# Designing a minibinder for an ABM domain-containing protein

The target is an ABM domain-containing protein from Alphaproteobacteria.

Target sequence: MKTLLLFTLINLSGAGAAFAETCGTVKDDTATTAEIVEFRLVDGATQEQFLASAQATTEYLCETDGFVRRSLSRDETGLWTDYVEWTSAELAKTAAEAAMQREDMMPFMMAIDPETISLRYADISTIE

Starting binder: MEEDSLEEFFREYAEIFRLIKESPNLEEIREELRYAKKNSSGIARIVAKFMLIYLEREMERRR

A model of the two together, with the target as the first chain:
Amino acid sequence: MKTLLLFTLINLSGAGAAFAETCGTVKDDTATTAEIVEFRLVDGATQEQFLASAQATTEYLCETDGFVRRSLSRDETGLWTDYVEWTSAELAKTAAEAAMQREDMMPFMMAIDPETISLRYADISTIE
Amino acid sequence: MEEDSLEEFFREYAEIFRLIKESPNLEEIREELRYAKKNSSGIARIVAKFMLIYLEREMERRR
Repeated sequence: MKTLLLFTLINLSGAGAAFAETCGTVKDDTATTAEIVEFRLVDGATQEQFLASAQATTEYLCETDGFVRRSLSRDETGLWTDYVEWTSAELAKTAAEAAMQREDMMPFMMAIDPETISLRYADISTIE
Repeated sequence: MEEDSLEEFFREYAEIFRLIKESPNLEEIREELRYAKKNSSGIARIVAKFMLIYLEREMERRR
């Protein structure tokens, strides 16, 4: 019977240095453009189901060039606002074109009543 | 003036969504969307692609 002595080697050569990028972390990027979308959900869609469908959109945005931050809100009447900040309007529009081609955006898009959508872009001002 | 792809997408998407709600002949709309998906580009093709998926699910639900 042999007792095997296990040596715990601390390998400091950088092996396993993986970073998980956390979306929603404040970045150094300066937001210059707000993308503001208002909408209502289709009949039968619940807030819980809609928020679950929004997960793919969040993952996409987190990896998209120019994305700064996002807030998704709903008022007492059931009006949703998807407020997204971008480093430029051009990057916001490029990201939208690419998003429209993704199958994993379908559950999110199908939950929204397209007859209720309002979209606008606005310049962001810094107030000191 | 001609730009905002997202605005154009939503406008066209809403129009087709309304047609589906009001049409007595979903088979005809399906053929039109299939044609647009195959023969269009840009926003029209993207809208046709998404609306076909929605329409197929709606037709199945009504069965």

All structures and binding effects here are computed predictions, not laboratory measurements.

## Candidate 1

Problem: Could the binder edits F10L and R57Q cost it some grip on the target?

Solution: No, the predicted grip tightens greatly. The starting binder has no reliable placement. Now L10, in helix 1, rests against target I117, while Q57, in helix 3, grazes target M110. Flexible leucine may fit where a rigid ring does not. This candidate becomes the baseline.

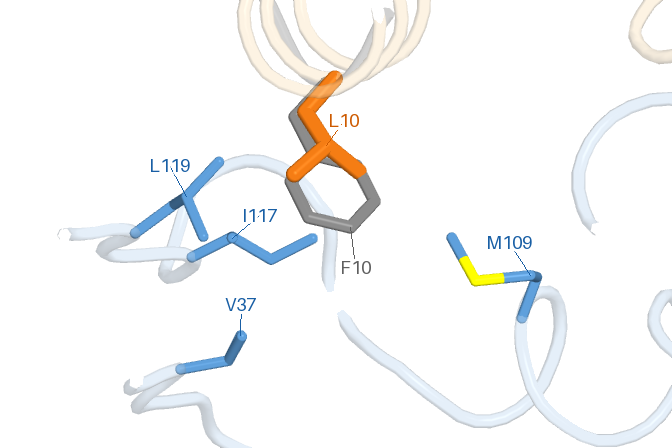
F10L near target I117 and L119, with the old side chain gray, the new one orange and target residues blue. Dashes in these pictures mark polar contacts in a single prediction; a bond that most other predictions lack is treated as absent in the text.

## Candidate 2

Problem: Does the S5P, R34E variant weaken or strengthen the association?

Solution: It sharply weakens the predicted association, leaving the placement uncertain. Proline removes the hydroxyl of S5, a residue that hydrogen-bonds to target E97, while R34 in helix 2 has no lasting target contact. These contacts alone do not explain so large a loss. The baseline stays.

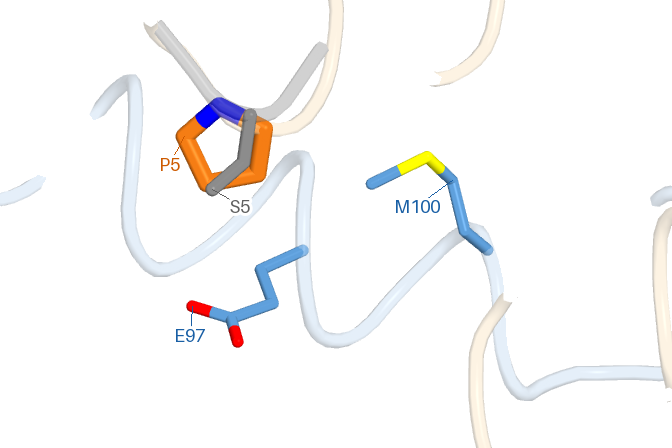
S5P near target E97 and M100.

## Candidate 3

Problem: If I introduce K21H, I43F and Y54I, does binding go down?

Solution: Yes, predicted binding drops steeply, with no dependable pose. In the baseline, K21 forms a salt bridge with target E115, while I43 and Y54 touch target M100 and M110. Mostly uncharged histidine and the reshaped hydrophobic side chains could each contribute. None is kept.

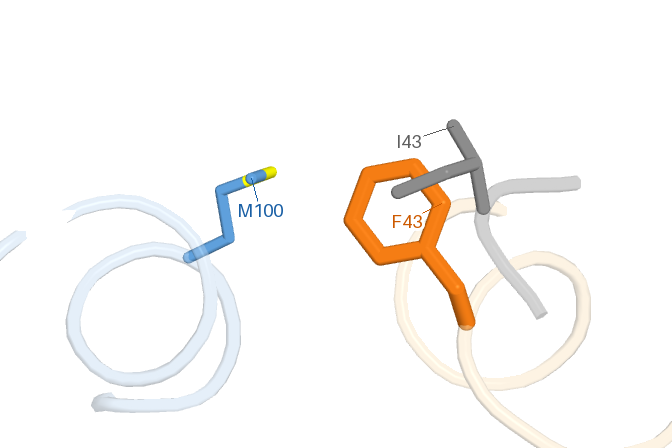
I43F near target M100, with the variant laid onto the earlier pose.

## Candidate 4

Problem: How do F17L and I53L alter recognition of the target?

Solution: Predicted recognition worsens greatly, and the binder finds no clear position. The baseline's F17 ring spans target V42, P114 and E115, a surface leucine may cover poorly. I53, against target M106, changes shape too, so the cause is unresolved. Both edits are dropped.

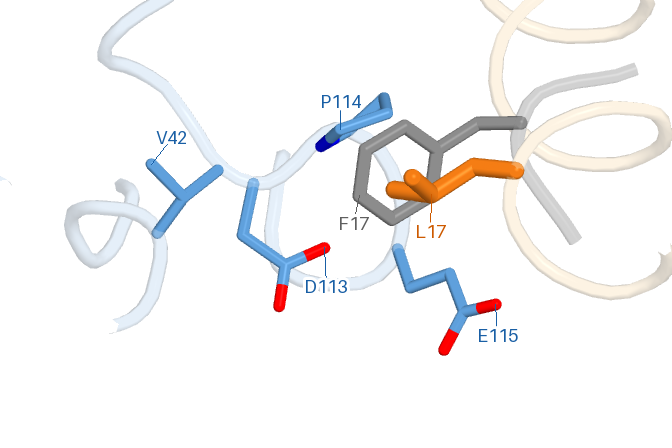
F17L near target V42, P114 and E115.

## Candidate 5

Problem: Could L6F and F50Y loosen the binder's grip?

Solution: No, the modelled grip tightens greatly. F6 keeps leucine's contacts with target A96, M100 and L119, perhaps filling that hydrophobic patch better. Y50 retains target M106 and M109 and adds M110, which binder I53 now touches too. Rings generally pair well with methionine.

The gain comes despite lost hydrogen bonds from S5 to target E97 and from Y13 to the target M109 backbone. Both edits enter the baseline.

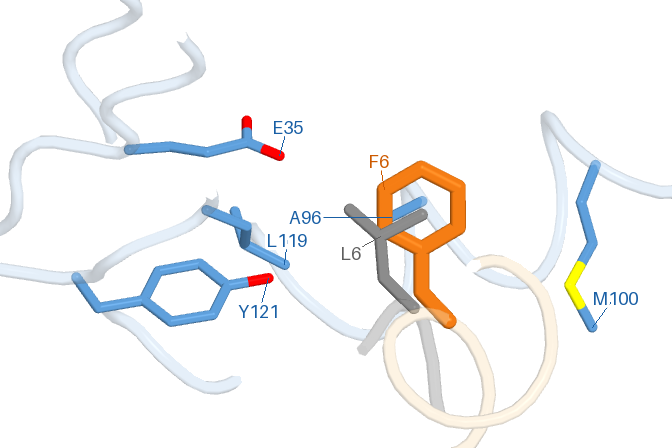
L6F near target A96, M100 and L119.

## Candidate 6

Problem: Does the F17Y, I53L variant weaken or strengthen the association?

Solution: Neither, as the predicted association is about the same. Y17 holds target P114 and E115 but loses V42, while L53 touches target M106 as well as M110. Leucine is tolerated at 53 here, which hints that losing the ring at 17 is what hurts candidate 4. The baseline stays.

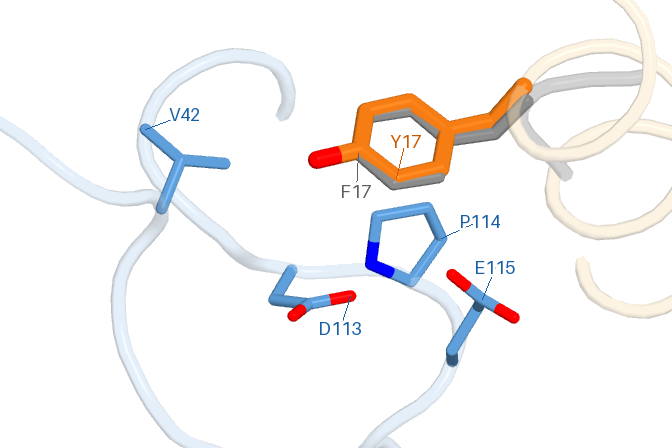
F17Y near target V42, P114 and E115.

## Candidate 7

Problem: If I introduce D4T, R34E and I43V, does binding go down?

Solution: No, predicted binding goes up. Loop residue T4 meets target K93 as aspartate does, position 34 still has no stable target contact, and the smaller V43 only brushes target M100. No new contact explains the gain. All three edits join the baseline.

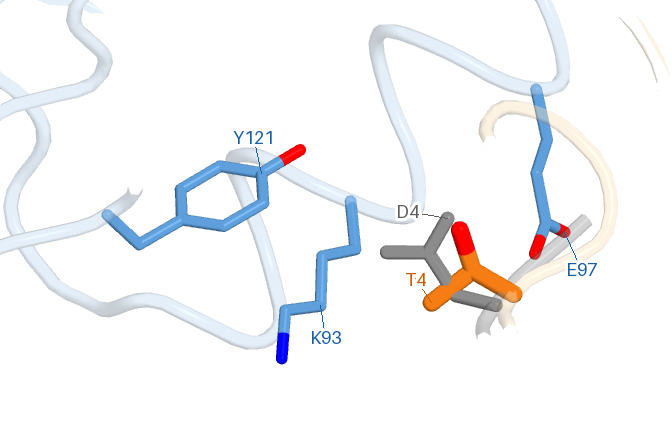
D4T near target K93 and E97.

## Candidate 8

Problem: How do A14E and K21E alter recognition?

Solution: Predicted recognition becomes far worse, with no trustworthy pose. Small A14 sits against target P114, and K21 pairs with target E115. The new glutamates probably repel E115, and the one at 14 may also crowd P114. Neither is kept.

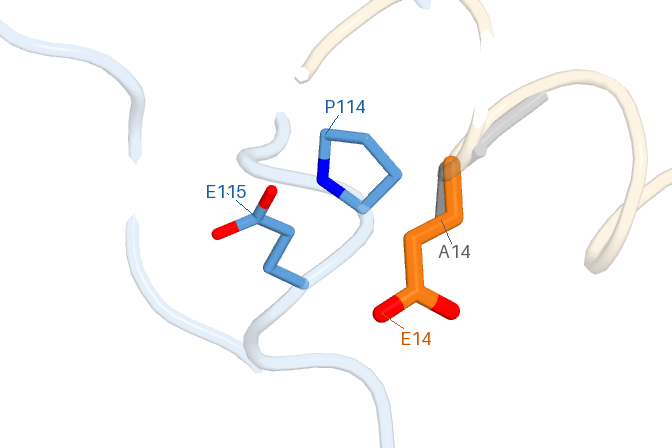
A14E near target P114 and E115.

## Candidate 9

Problem: Could F17Y and R18K cost the binder some grip?

Solution: No, the predicted grip stays about as before. Y17 again loses target V42, and K18 touches target E115 without arginine's salt bridge. Meanwhile binder Y13 regains its contact and backbone hydrogen bond with target M109, possibly compensating. The baseline stays.

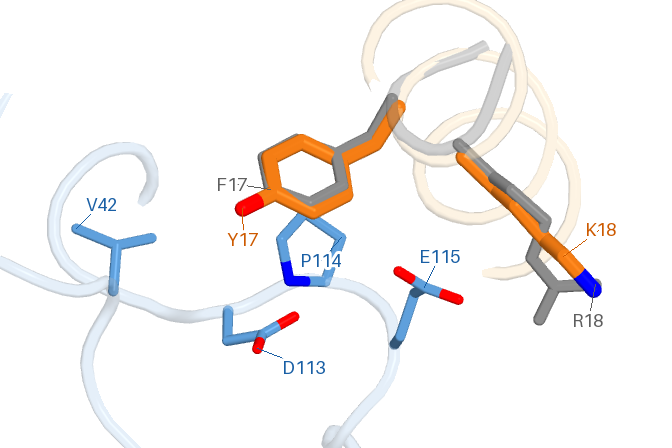
F17Y and R18K near target V42, P114 and E115.

## Candidate 10

Problem: Does the E7D, F9W variant weaken or strengthen the association?

Solution: It greatly weakens the modelled association, and the pose becomes unreliable. E7 only skims target L119 and Y121, whereas F9 lies against target M100. Tryptophan may be too bulky there, though aspartate also favors helices less than glutamate does. Both edits are dropped.

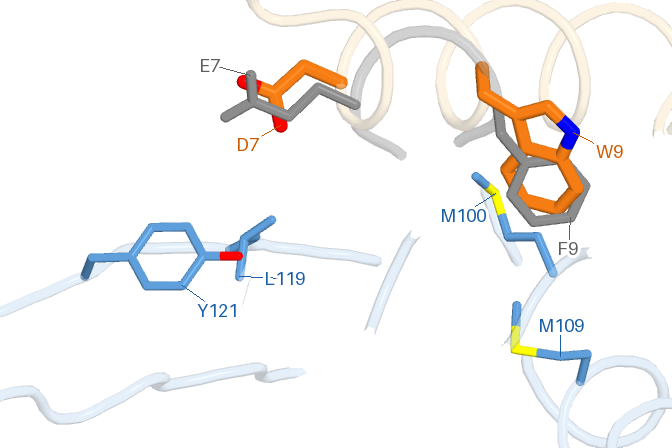
F9W and E7D near target M100, L119 and Y121.

## Candidate 11

Problem: If I introduce E7R, F9Y and I46W, does binding go down?

Solution: Yes, predicted binding falls steeply, without a convincing placement. F9 and I46 both contact target M100, and I46 also meets target Q101, so enlarging both may overcrowd this spot. The charge reversal at 7 could also matter. The baseline stays.

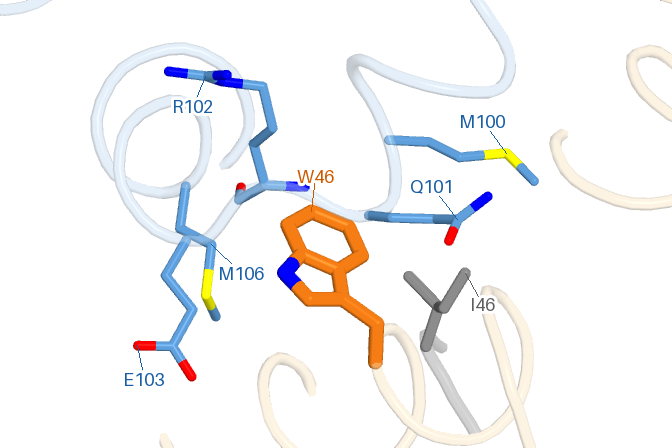
I46W near target M100 and Q101, with the variant laid onto the earlier pose.

## Candidate 12

Problem: How do S5A, Y13V and R18G alter recognition?

Solution: Predicted recognition deteriorates sharply, and no pose is well supported. The edits trim side chains that meet the target: S5 at E97, Y13 at P114, and R18 in its salt bridge with E115. Lost coverage, lost charge and a floppier helix 1 are all plausible causes. None is kept.

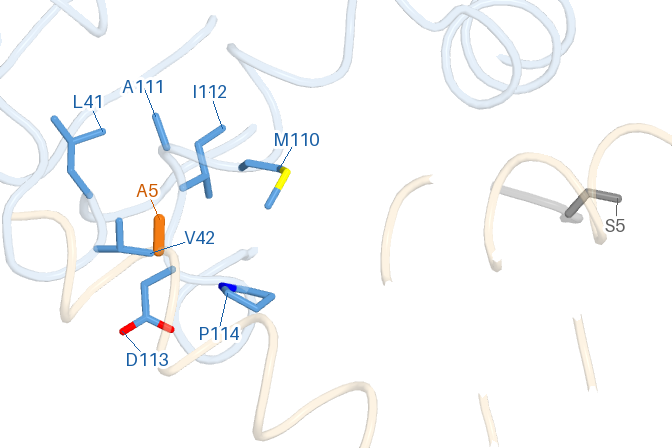
Close-up for S5A, with the variant laid onto the earlier pose and target residues including V42, M110 and P114 drawn.

## Candidate 13

Problem: Could F6Y, F9Y and A14P loosen the binder's grip?

Solution: Yes, the predicted grip loosens greatly, leaving the placement in doubt. Tyrosines bring polar hydroxyls to rings that contact hydrophobic target M100. Proline at 14, opposite target P114, may also kink the middle of helix 1. The baseline stays.

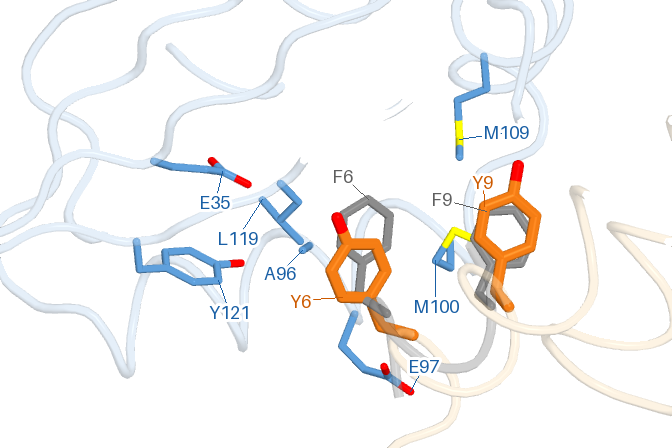
F6Y and F9Y near target A96, M100 and L119.

## Candidate 14

Problem: Does the F6L, Y50W, Q57E variant weaken or strengthen the association?

Solution: It weakens the predicted association by a wide margin. L6 keeps target A96 and L119 but loses M100. W50 gives up target M110, reaches M100 and M105, and hydrogen-bonds to the M100 backbone. E57 still only grazes target M110.

Binder K49 loses its salt bridge with target E103, so the larger ring may shift helix 3. New contacts from binder S5, I53 and Y54 do not make up the loss, and the edits are dropped.

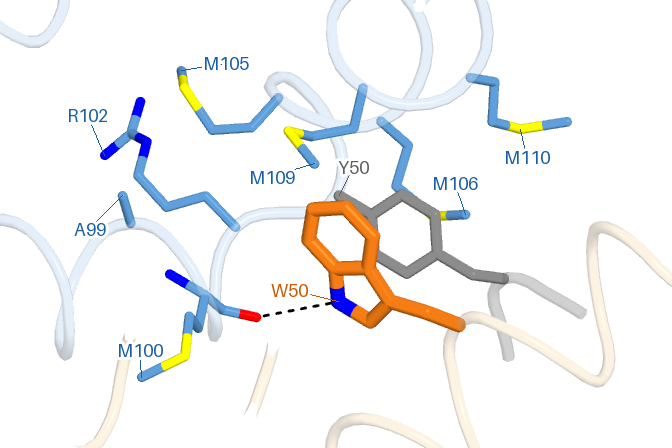
Y50W near target M100, M105, M106 and M109.

## Candidate 15

Problem: If I introduce E12G, Y13F and F17Y, does binding go down?

Solution: Yes, predicted binding drops sharply. Yet F13 adds target M109 and I117 to its P114 contact, and binder Y54 gains hydrogen bonds to the target backbone at M110 and I112. Y17 loses target V42, as it does in candidates 6 and 9 at no clear cost.

The contacts do not explain the drop. Glycine at 12 makes no steady target contact but might destabilize helix 1. The baseline stays.

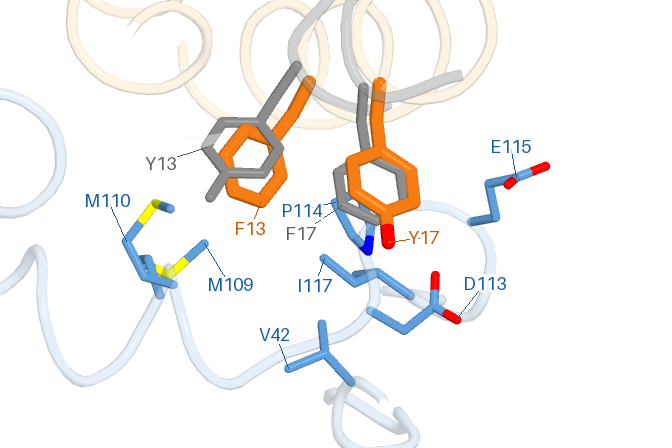
F17Y and Y13F near target V42, M109, P114 and I117.

## Candidate 16

Problem: How do A14M and K49Q alter recognition?

Solution: Predicted recognition is far worse, with no credible pose. Methionine may not fit where A14 meets target P114, and neutral glutamine cannot reproduce K49's salt bridge with target E103. Either could be responsible, and neither is kept.

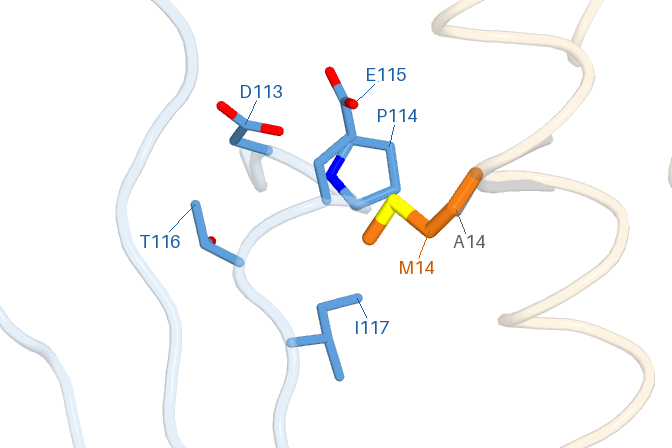
A14M near target P114 and E115, with the variant laid onto the earlier pose.

## Candidate 17

Problem: Could S5P and Q57R cost the binder some grip?

Solution: No, the predicted grip is about unchanged. P5 touches target E97 as serine does, and R57 remains at the fringe of target M110. Proline may be tolerated because it sits at the start of helix 1 and this baseline already lacks the S5 hydrogen bond. The harmless return of arginine hints that F10L drives candidate 1's gain. The baseline stays.

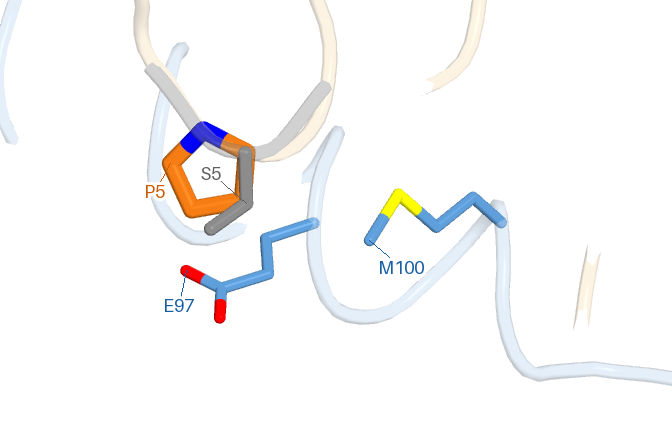
S5P near target E97 and M100.

## What this target wants

The best design is candidate 7, carrying D4T, L6F, F10L, R34E, I43V, F50Y and R57Q. It has a confidently modelled interface and is predicted to bind far better than the start.

Final binder: MEETSFEEFLREYAEIFRLIKESPNLEEIREELEYAKKNSSGVARIVAKYMLIYLEQEMERRR

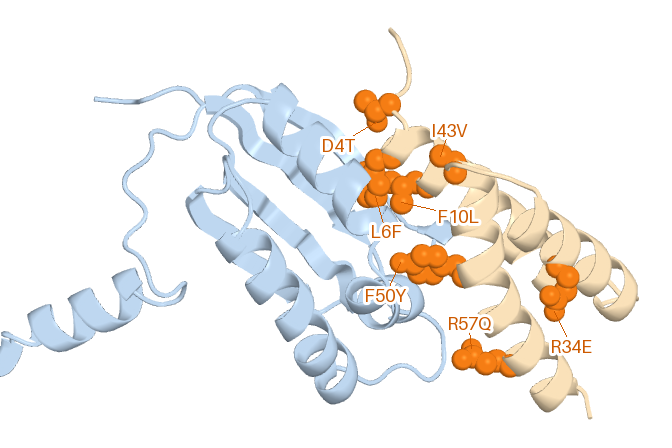
The final complex, with the target pale blue, the binder pale orange and side chains that differ from the start as orange spheres.

The predictions favor a hydrophobic face on helices 1 and 3, though edits made together leave individual roles tentative. On helix 1, they favor phenylalanines at 6 and 9 against target M100, and leucine at 10 against target I117. Around target P114, they favor Y13, a small A14 and an aromatic ring at 17.

On helix 3, they favor I46 against target M100 and Q101, Y50 across target M106, M109 and M110, and isoleucine or leucine at 53. Positive charges complete the interface: R18 and K21 pair with target E115, and K49 with target E103.

The predictions disfavor variants that remove the charge at 21 or 49, enlarge position 14, put tryptophan at 9, 46 or 50, or place glycine or proline in the middle of helix 1.